# Editing an antibody Fv against a bacterial reactive intermediate/imine deaminase

Target deaminase: MTTIEHLNSGKILPSTLPFSEAVKVGDTIYLSGQIGNIPGLLTLREGGIAAETGQMMENIRTSLEAHGCTMADLVKCTVFLRDMAEWASFNEVYQTYFEKGRYPARSALGSSGLAFDARVEMECIAVSPPR

Starting Fv, numbered sequentially along each chain: VH: EVQLVQSGAEVKKPGSSVKVSCKASGGTFRFSLISWVRQAPGQGLEWMGVIYPHFGFIDYAQKFQGRVTITADESTSTAYMELSSLRSEDTAVYYCARRVGFRASSYRFYWGQGTLVTVSS VL: NFMLTQPHSVSESPGKTVTISCTRSSGSISIRYVQWYQQRPGSAPTTVIYRFDKRPSGVPDRFSGSIDSSSNSASLTISGLKTEDEADYYCQSDDDNPFNMVFGGGTKLTVL

Predicted structure:
Amino acid sequence: MTTIEHLNSGKILPSTLPFSEAVKVGDTIYLSGQIGNIPGLLTLREGGIAAETGQMMENIRTSLEAHGCTMADLVKCTVFLRDMAEWASFNEVYQTYFEKGRYPARSALGSSGLAFDARVEMECIAVSPPR
Amino acid sequence: EVQLVQSGAEVKKPGSSVKVSCKASGGTFRFSLISWVRQAPGQGLEWMGVIYPHFGFIDYAQKFQGRVTITADESTSTAYMELSSLRSEDTAVYYCARRVGFRASSYRFYWGQGTLVTVSS
Amino acid sequence: NFMLTQPHSVSESPGKTVTISCTRSSGSISIRYVQWYQQRPGSAPTTVIYRFDKRPSGVPDRFSGSIDSSSNSASLTISGLKTEDEADYYCQSDDDNPFNMVFGGGTKLTVL
Repeated sequence: MTTIEHLNSGKILPSTLPFSEAVKVGDTIYLSGQIGNIPGLLTLREGGIAAETGQMMENIRTSLEAHGCTMADLVKCTVFLRDMAEWASFNEVYQTYFEKGRYPARSALGSSGLAFDARVEMECIAVSPPR
Repeated sequence: EVQLVQSGAEVKKPGSSVKVSCKASGGTFRFSLISWVRQAPGQGLEWMGVIYPHFGFIDYAQKFQGRVTITADESTSTAYMELSSLRSEDTAVYYCARRVGFRASSYRFYWGQGTLVTVSS
Repeated sequence: NFMLTQPHSVSESPGKTVTISCTRSSGSISIRYVQWYQQRPGSAPTTVIYRFDKRPSGVPDRFSGSIDSSSNSASLTISGLKTEDEADYYCQSDDDNPFNMVFGGGTKLTVL
């Protein structure tokens, strides 16, 4: 039987928002899009795309770890950028979170705007390791 | 320039409702946190609730739960606060307050001019 | 869920310095940003300090904010007091749900 669990750590944003931090379906975890906010605050990390990406990646790590996964369990990332001109700078930070040769599948695209006027947002899919 | 313009003063009877509007200009409305805050004569500021239009997120102070309804219309950049079952102690100036910017360097917080609501028989 | 406590009133002479306190009842003062608002009689509040110690453009540098973890409080300090500084002052913090606001009771500043 496939189980469905709505998961909310409360560590990044309030659990009262009208979306789950993650939804687990069997062994697959679907994370909501994350941005570079300081955990628990409505404040984006200052320092441009590099700082926001770093904080966003840390927020994703925190969410994964709260639900028994690591960054190495990511299989798909979808990246939304406010400005595609920031793509290279985003990548400089993004790539440091993965082992070379073991990157998750990825899509990246420009947007007309993101929550809290963020520079970057990323949603992820992870596969929970066997027990 | 960012401005918040509220609807005019109102006189209401007990048991009725009032709906105050707050029209925002400047900045991107959907990225604004809009709070409603009231101030009874000679009293302090009292938070009533908030809306974040982008997520459709709404929350209310427990004191007003069940009596207050906060809405927003992105097409007109206008937030609304409706307070029902009015009592004489609801006589106050009602403010909207808008937070724009989610970075220290771009943070902005603005107040509307206030709307006096008088509840009298 | 916490309260912010301010003195009801403070007074000081022109040219002097005044400090208005804002004490948090539970949890650390440092975990949620504190703002300060000035309200003149008959007027809407205006922001004089945000995020503990930042001044909006146009606010004189004689206004400063700080926090003190030992007393679990934030402070608004106004140096070189002017008669135009006479107003009510409110501290405000984000709630544990950071979309929400918590206000202090307000402090009436009199400049004698």

The structures and binding effects described here, however plausible, are computed rather than measured.

## 1. VL Arg32→Lys, Asn97→Gln and Phe99→Tyr

These edits together greatly reduce predicted binding relative to the starting Fv, the first template. Originally, VL Asn97 rests on target Pro14, VL Phe99 contacts target Pro14, Leu17, Leu42 and Phe116, and VL Arg32 only grazes the surface. The candidate cannot be placed reliably, and no single edit can be blamed.

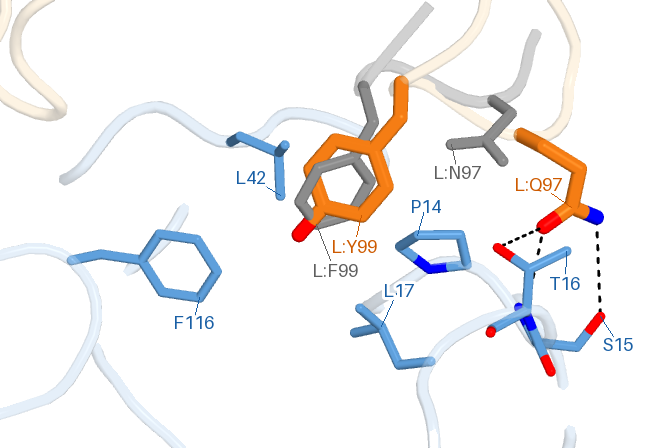
VL Phe99→Tyr and Asn97→Gln (old side chains gray, new orange) near target Pro14, Leu17, Leu42 and Phe116 (blue). In every panel, a dashed line is a polar contact in that particular model; the description keeps to bonds found in a majority of the models.

## 2. VL Tyr33→Asp

This candidate ranks higher and becomes the template. The tyrosine lies against target Leu41 and Thr43, whereas aspartate scarcely reaches Thr43. Elsewhere, VH Phe55 gains contact with target Leu17. The ring appears dispensable, although the local contacts do not explain the gain.

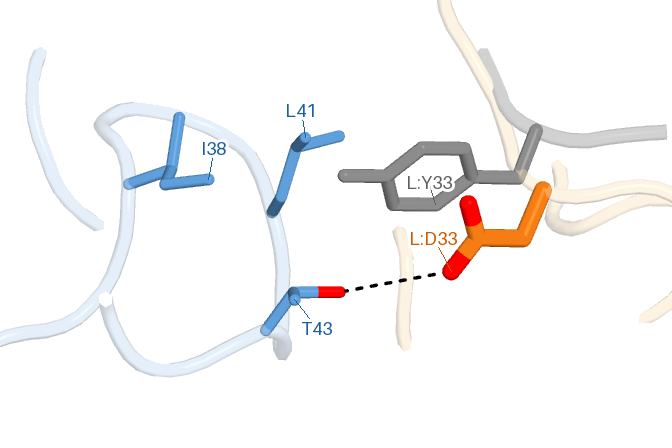
VL Tyr33→Asp beside target Ile38, Leu41 and Thr43.

## 3. VH Phe31→Trp and Phe102→Val, VL Arg32→Ile

The calculation strongly disfavors this combination. In the template, VH Phe31 touches target Gly113 and Leu114, VH Phe102 sits against target Leu42, Leu44 and Phe116, and VL Arg32 hydrogen-bonds to the target Gly40 backbone. Valine offers less nonpolar surface and isoleucine lacks a side-chain donor, but without a dependable model these remain possible causes.

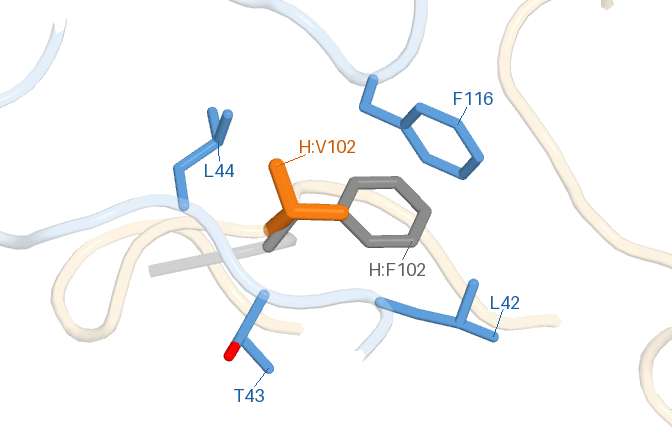
VH Phe102→Val with target Leu42, Leu44 and Phe116.

## 4. VH Phe31→Val and Ser105→Pro

The pair ranks far lower. The backbone of VH Ser105 hydrogen-bonds to target Glu46, an interaction that proline, lacking an amide hydrogen, may disrupt. Valine may also fall short of target Gly113 and Leu114. The new complex is too uncertain to confirm either idea.

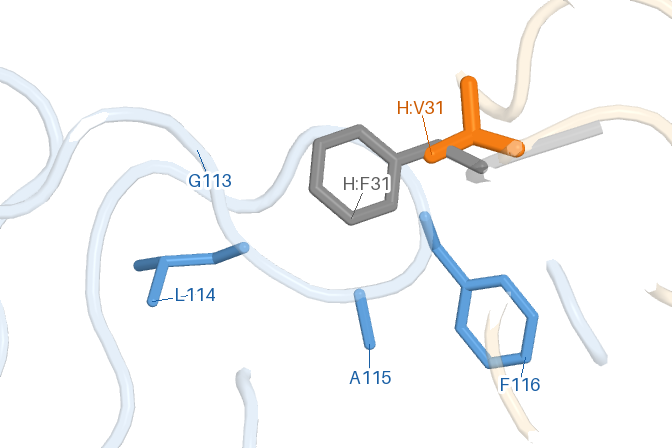
VH Phe31→Val alongside target Gly113 through Phe116.

## 5. VL Phe99→Ser

This edit alone is predicted to be highly deleterious. Phenylalanine spans a hydrophobic patch formed by target Pro14, Leu17, Leu42 and Phe116. No convincing binding arrangement emerges with serine, which is probably too small and polar to cover it.

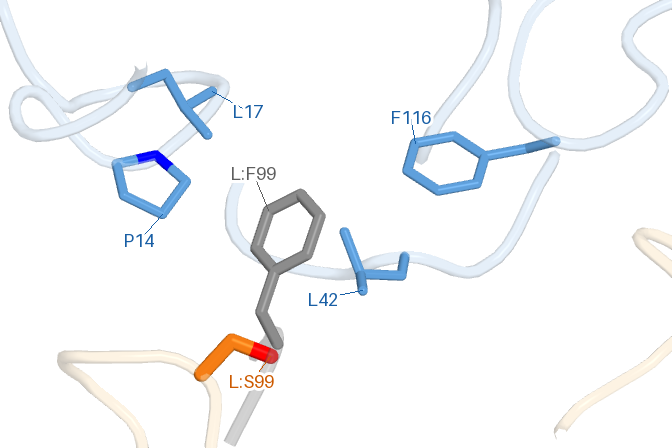
VL Phe99→Ser, overlaid on the template's pose, with target Pro14, Leu17, Leu42 and Phe116.

## 6. VH Phe55→Val

Predicted binding is reduced. This CDR-H2 ring contacts target Leu17, Phe19, Ala115 and Phe116. Valine's own contacts are uncertain, but the result suggests that being nonpolar is insufficient without the ring's reach.

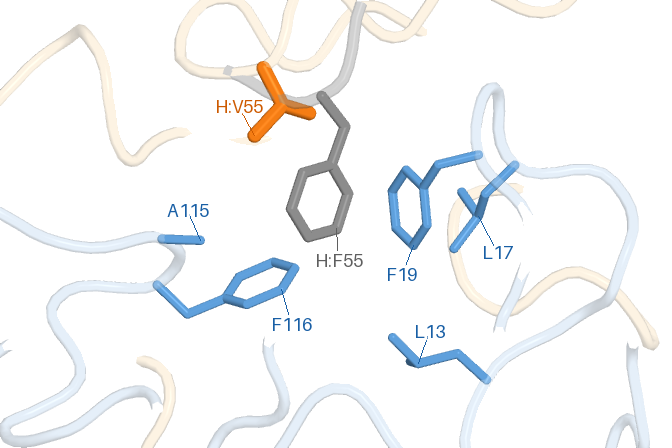
VH Phe55→Val near target Leu17, Phe19, Ala115 and Phe116.

## 7. VH Phe102→Trp

The edit is predicted to be neutral and is not retained. Tryptophan keeps the packing against target Leu42, Leu44 and Phe116, and the main-chain hydrogen bond with Leu44. VH Arg99 also meets target Leu42. This CDR-H3 position apparently accommodates a larger ring without profiting from it.

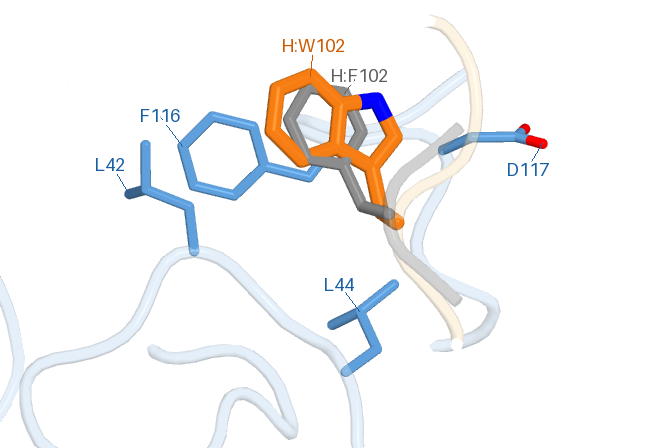
VH Phe102→Trp among target Leu42, Leu44 and Phe116.

## 8. VH His54→Phe, VL Ile31→Asp

The modelled interface improves greatly, and both edits enter the template. VH His54 contacts target Ala115, while phenylalanine covers Leu114 as well. VL position 31 merely brushes target Leu41 before and after. Broader hydrophobic packing is a plausible explanation, but neither edit is tested alone.

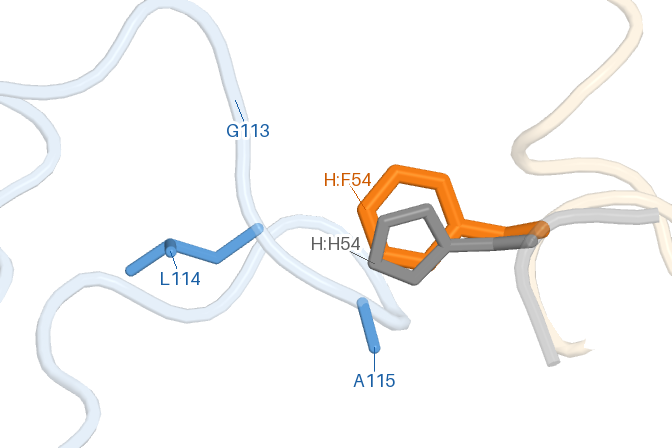
VH His54→Phe beside target Gly113, Leu114 and Ala115.

## 9. VL Asp33→Glu and Phe52→Val

Predicted binding is essentially unchanged, so the template stands. The longer glutamate reaches target Leu41 and hydrogen-bonds to Thr43, while VL position 52 makes no lasting contact with either side chain. Extra contacts need not bring a net advantage.

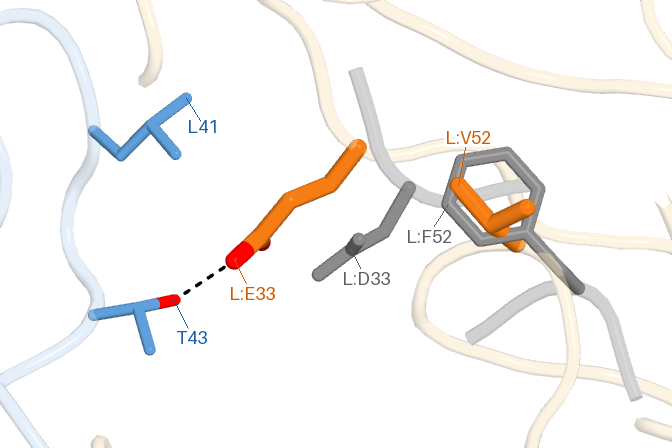
VL Asp33→Glu and Phe52→Val with target Leu41 and Thr43.

## 10. VH Phe31→Gln, VL Asp33→Glu and Phe52→Val

The calculation favors this candidate, and all three edits are carried forward. Because the VL pair was neutral by itself, the gain points to VH Gln31. Where phenylalanine contacts only target Gly113, glutamine hydrogen-bonds to the backbone of target Leu114, Phe116 and Asp117. An amide, both donor and acceptor, seems well suited to this loop. Meanwhile, VH Arg99 gains a hydrogen bond to target Thr43, and VH Phe55 leaves target Phe19.

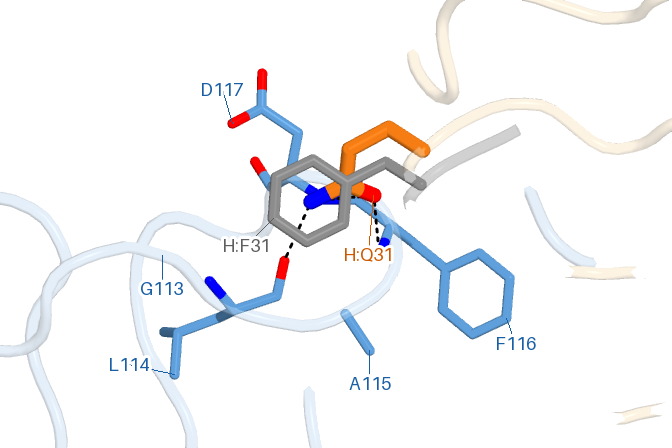
VH Phe31→Gln alongside target Gly113 through Asp117.

## 11. VL Pro98→Tyr

This candidate ranks lower. Tyrosine preserves proline's contacts with target Pro14, Gly40, Leu41 and Leu42, and adds hydrogen bonds to the Ile12 and Gly40 backbone. However, VL Asn97 and Phe99 lose target Pro14, and VH Arg99 loses its bond to target Thr43. Proline may shape CDR-L3 so that its neighbors fit.

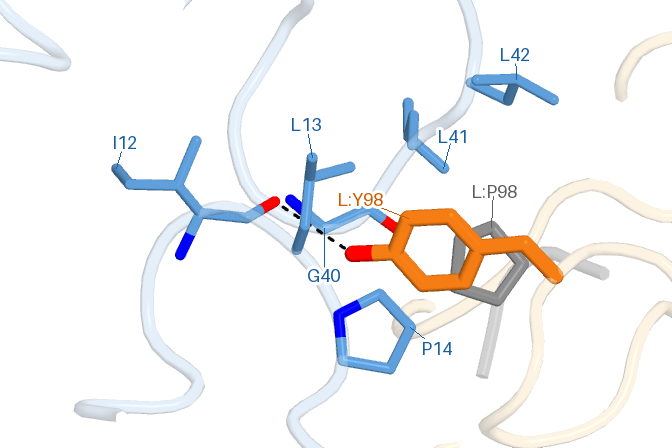
VL Pro98→Tyr near target Ile12, Pro14 and Gly40.

## 12. VH Gln31→Glu and Phe102→Met, VL Arg32→His

The modelled interface deteriorates sharply. VH Glu31 keeps the bond to the target Phe116 backbone but loses those to Leu114 and Asp117, perhaps because a carboxylate cannot donate hydrogen bonds. VL His32 fails to hold target Gly40, and VH Tyr52 loses its bond to target Phe116. Methionine preserves the ring's contacts and adds target Ile35 and Thr43, though its separate effect is unknown.

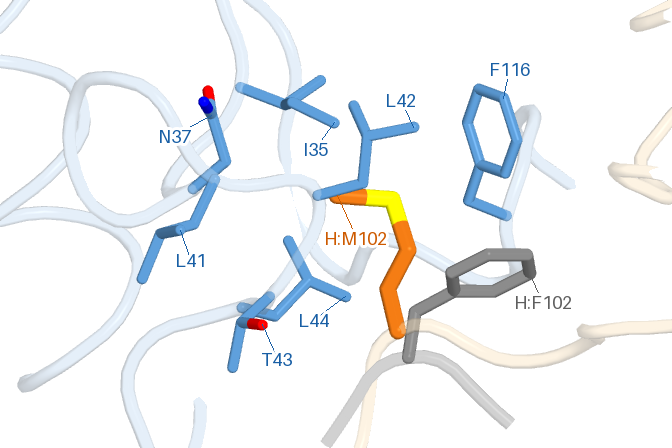
VH Phe102→Met with target Ile35, Leu42, Leu44 and Phe116.

## 13. VH Phe54→Asp and Ser105→Lys, VL Glu33→Tyr

Together these edits reduce predicted binding. Aspartate gives up most of the packing against target Leu114 and Ala115, and tyrosine forfeits the hydrogen bond to target Thr43. Lysine still bonds to target Glu46 through its own backbone. VH Gln31 also loses bonds to the target, so the cost may be spread widely.

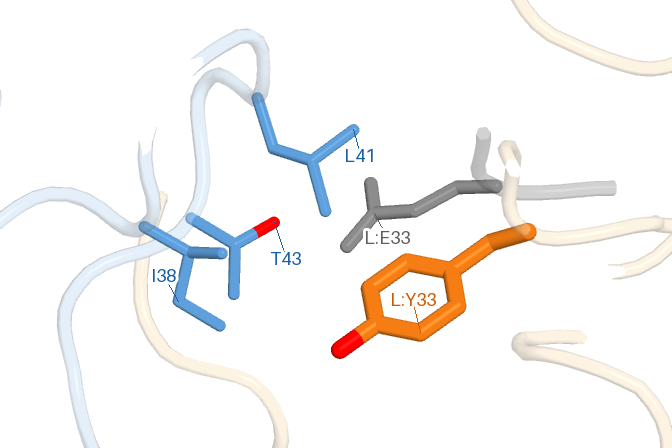
VL Glu33→Tyr beside target Ile38, Leu41 and Thr43.

## 14. VH Tyr52→Phe, VL Arg32→Phe and Pro98→Trp

This set ranks far below the template. Removing the VH Tyr52 hydroxyl eliminates its bond to the target Phe116 backbone, and replacing VL Arg32 eliminates its bond to target Gly40. Tryptophan bonds to Gly40 itself and packs more broadly than proline, but VH Phe57 loses target Leu17. Added bulk apparently does not compensate.

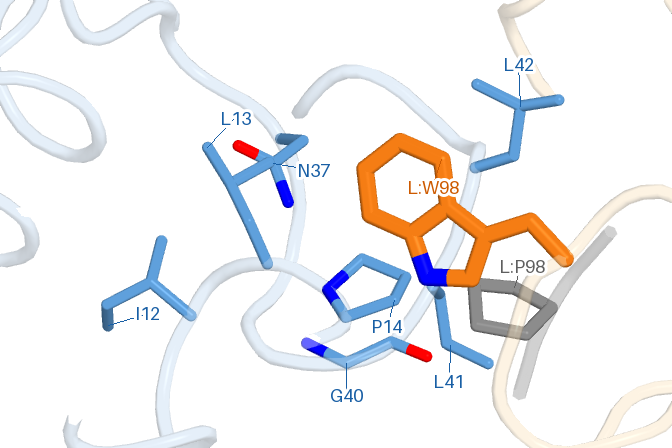
VL Pro98→Trp near target Leu13, Pro14, Gly40 and Leu42.

## 15. VH Phe54→Met and Phe55→Met, VL Pro98→Ile

The combination is predicted to be deleterious. Both methionines miss target Ala115, which the rings touch, and isoleucine keeps target Pro14 and Leu42 but loses Gly40 and Leu41. All remain nonpolar, suggesting that shape matters alongside hydrophobicity.

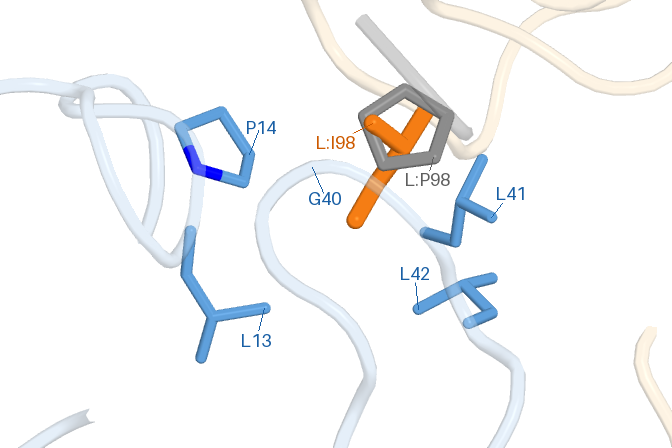
VL Pro98→Ile with target Pro14, Gly40, Leu41 and Leu42.

## 16. VL Pro98→Glu

Predicted binding is greatly reduced. Glutamate stays against target Gly40, Leu41 and Leu42 but leaves Pro14. The hydrogen bonds from VL Arg32 to target Gly40 and from VH Arg99 to target Thr43 also disappear. A charge on this nonpolar surface probably compounds the loss of proline's rigidity.

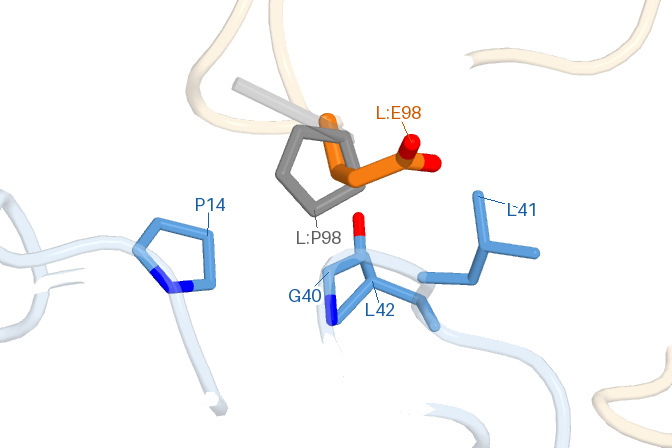
VL Pro98→Glu among target Pro14, Gly40, Leu41 and Leu42.

## 17. VL Pro98→Gly and Phe99→Leu

The calculation disfavors this pair. Glycine hardly reaches the target, and leucine retains target Leu42 while losing Pro14, Leu17 and Phe116. A smaller, more flexible CDR-L3 tip probably leaves the patch poorly covered.

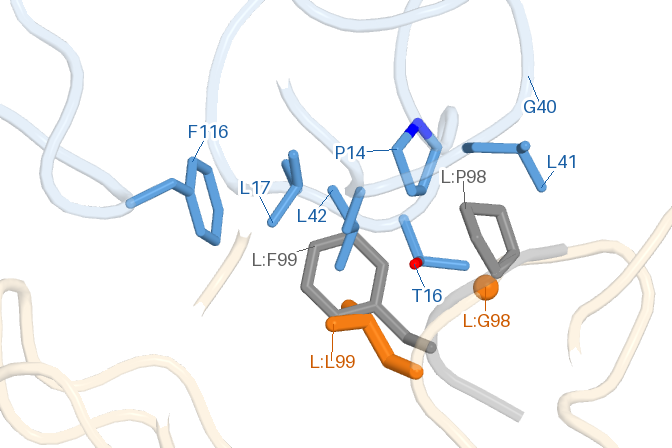
VL Pro98→Gly and Phe99→Leu near target Pro14, Leu17, Leu42 and Phe116.

## What the target asks of a binder

Candidate 10 is the best overall and ranks far above the starting Fv. It carries VH Phe31→Gln and His54→Phe, with VL Ile31→Asp, Tyr33→Glu and Phe52→Val.

Its sequence: VH: EVQLVQSGAEVKKPGSSVKVSCKASGGTFRQSLISWVRQAPGQGLEWMGVIYPFFGFIDYAQKFQGRVTITADESTSTAYMELSSLRSEDTAVYYCARRVGFRASSYRFYWGQGTLVTVSS VL: NFMLTQPHSVSESPGKTVTISCTRSSGSISDREVQWYQQRPGSAPTTVIYRVDKRPSGVPDRFSGSIDSSSNSASLTISGLKTEDEADYYCQSDDDNPFNMVFGGGTKLTVL

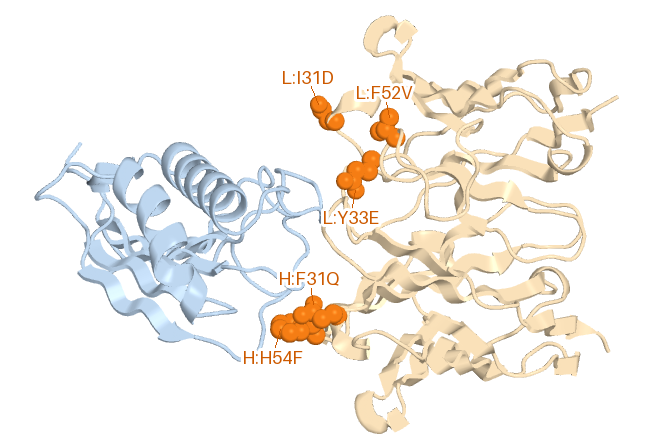
The final complex, with the target pale blue, the binder pale orange and side chains that differ from the start as orange spheres.

The predictions favor rings against the target's nonpolar loops: phenylalanine at VH 54 and 55 over target Leu114 through Phe116, phenylalanine or tryptophan at VH 102 against target Leu42 and Leu44, and VL Pro98 and Phe99 across target Pro14 and Leu42.

Around these, they favor hydrogen-bond donors facing the target's backbone. VH Gln31 has the clearest support, while VH Tyr52 and VL Arg32 were changed only in combinations. At VL 33, near target Thr43, aspartate outranks tyrosine and glutamate serves about equally well. The best model also keeps VH Ser105 bonded to target Glu46, and the unedited VH Arg103 in salt bridges with target Glu52 and Asp117.

The calculations argue against shrinking the rings at VH 55 or VL 99, replacing VL Pro98, especially with an acid, and adding bulk that costs neighboring residues their contacts.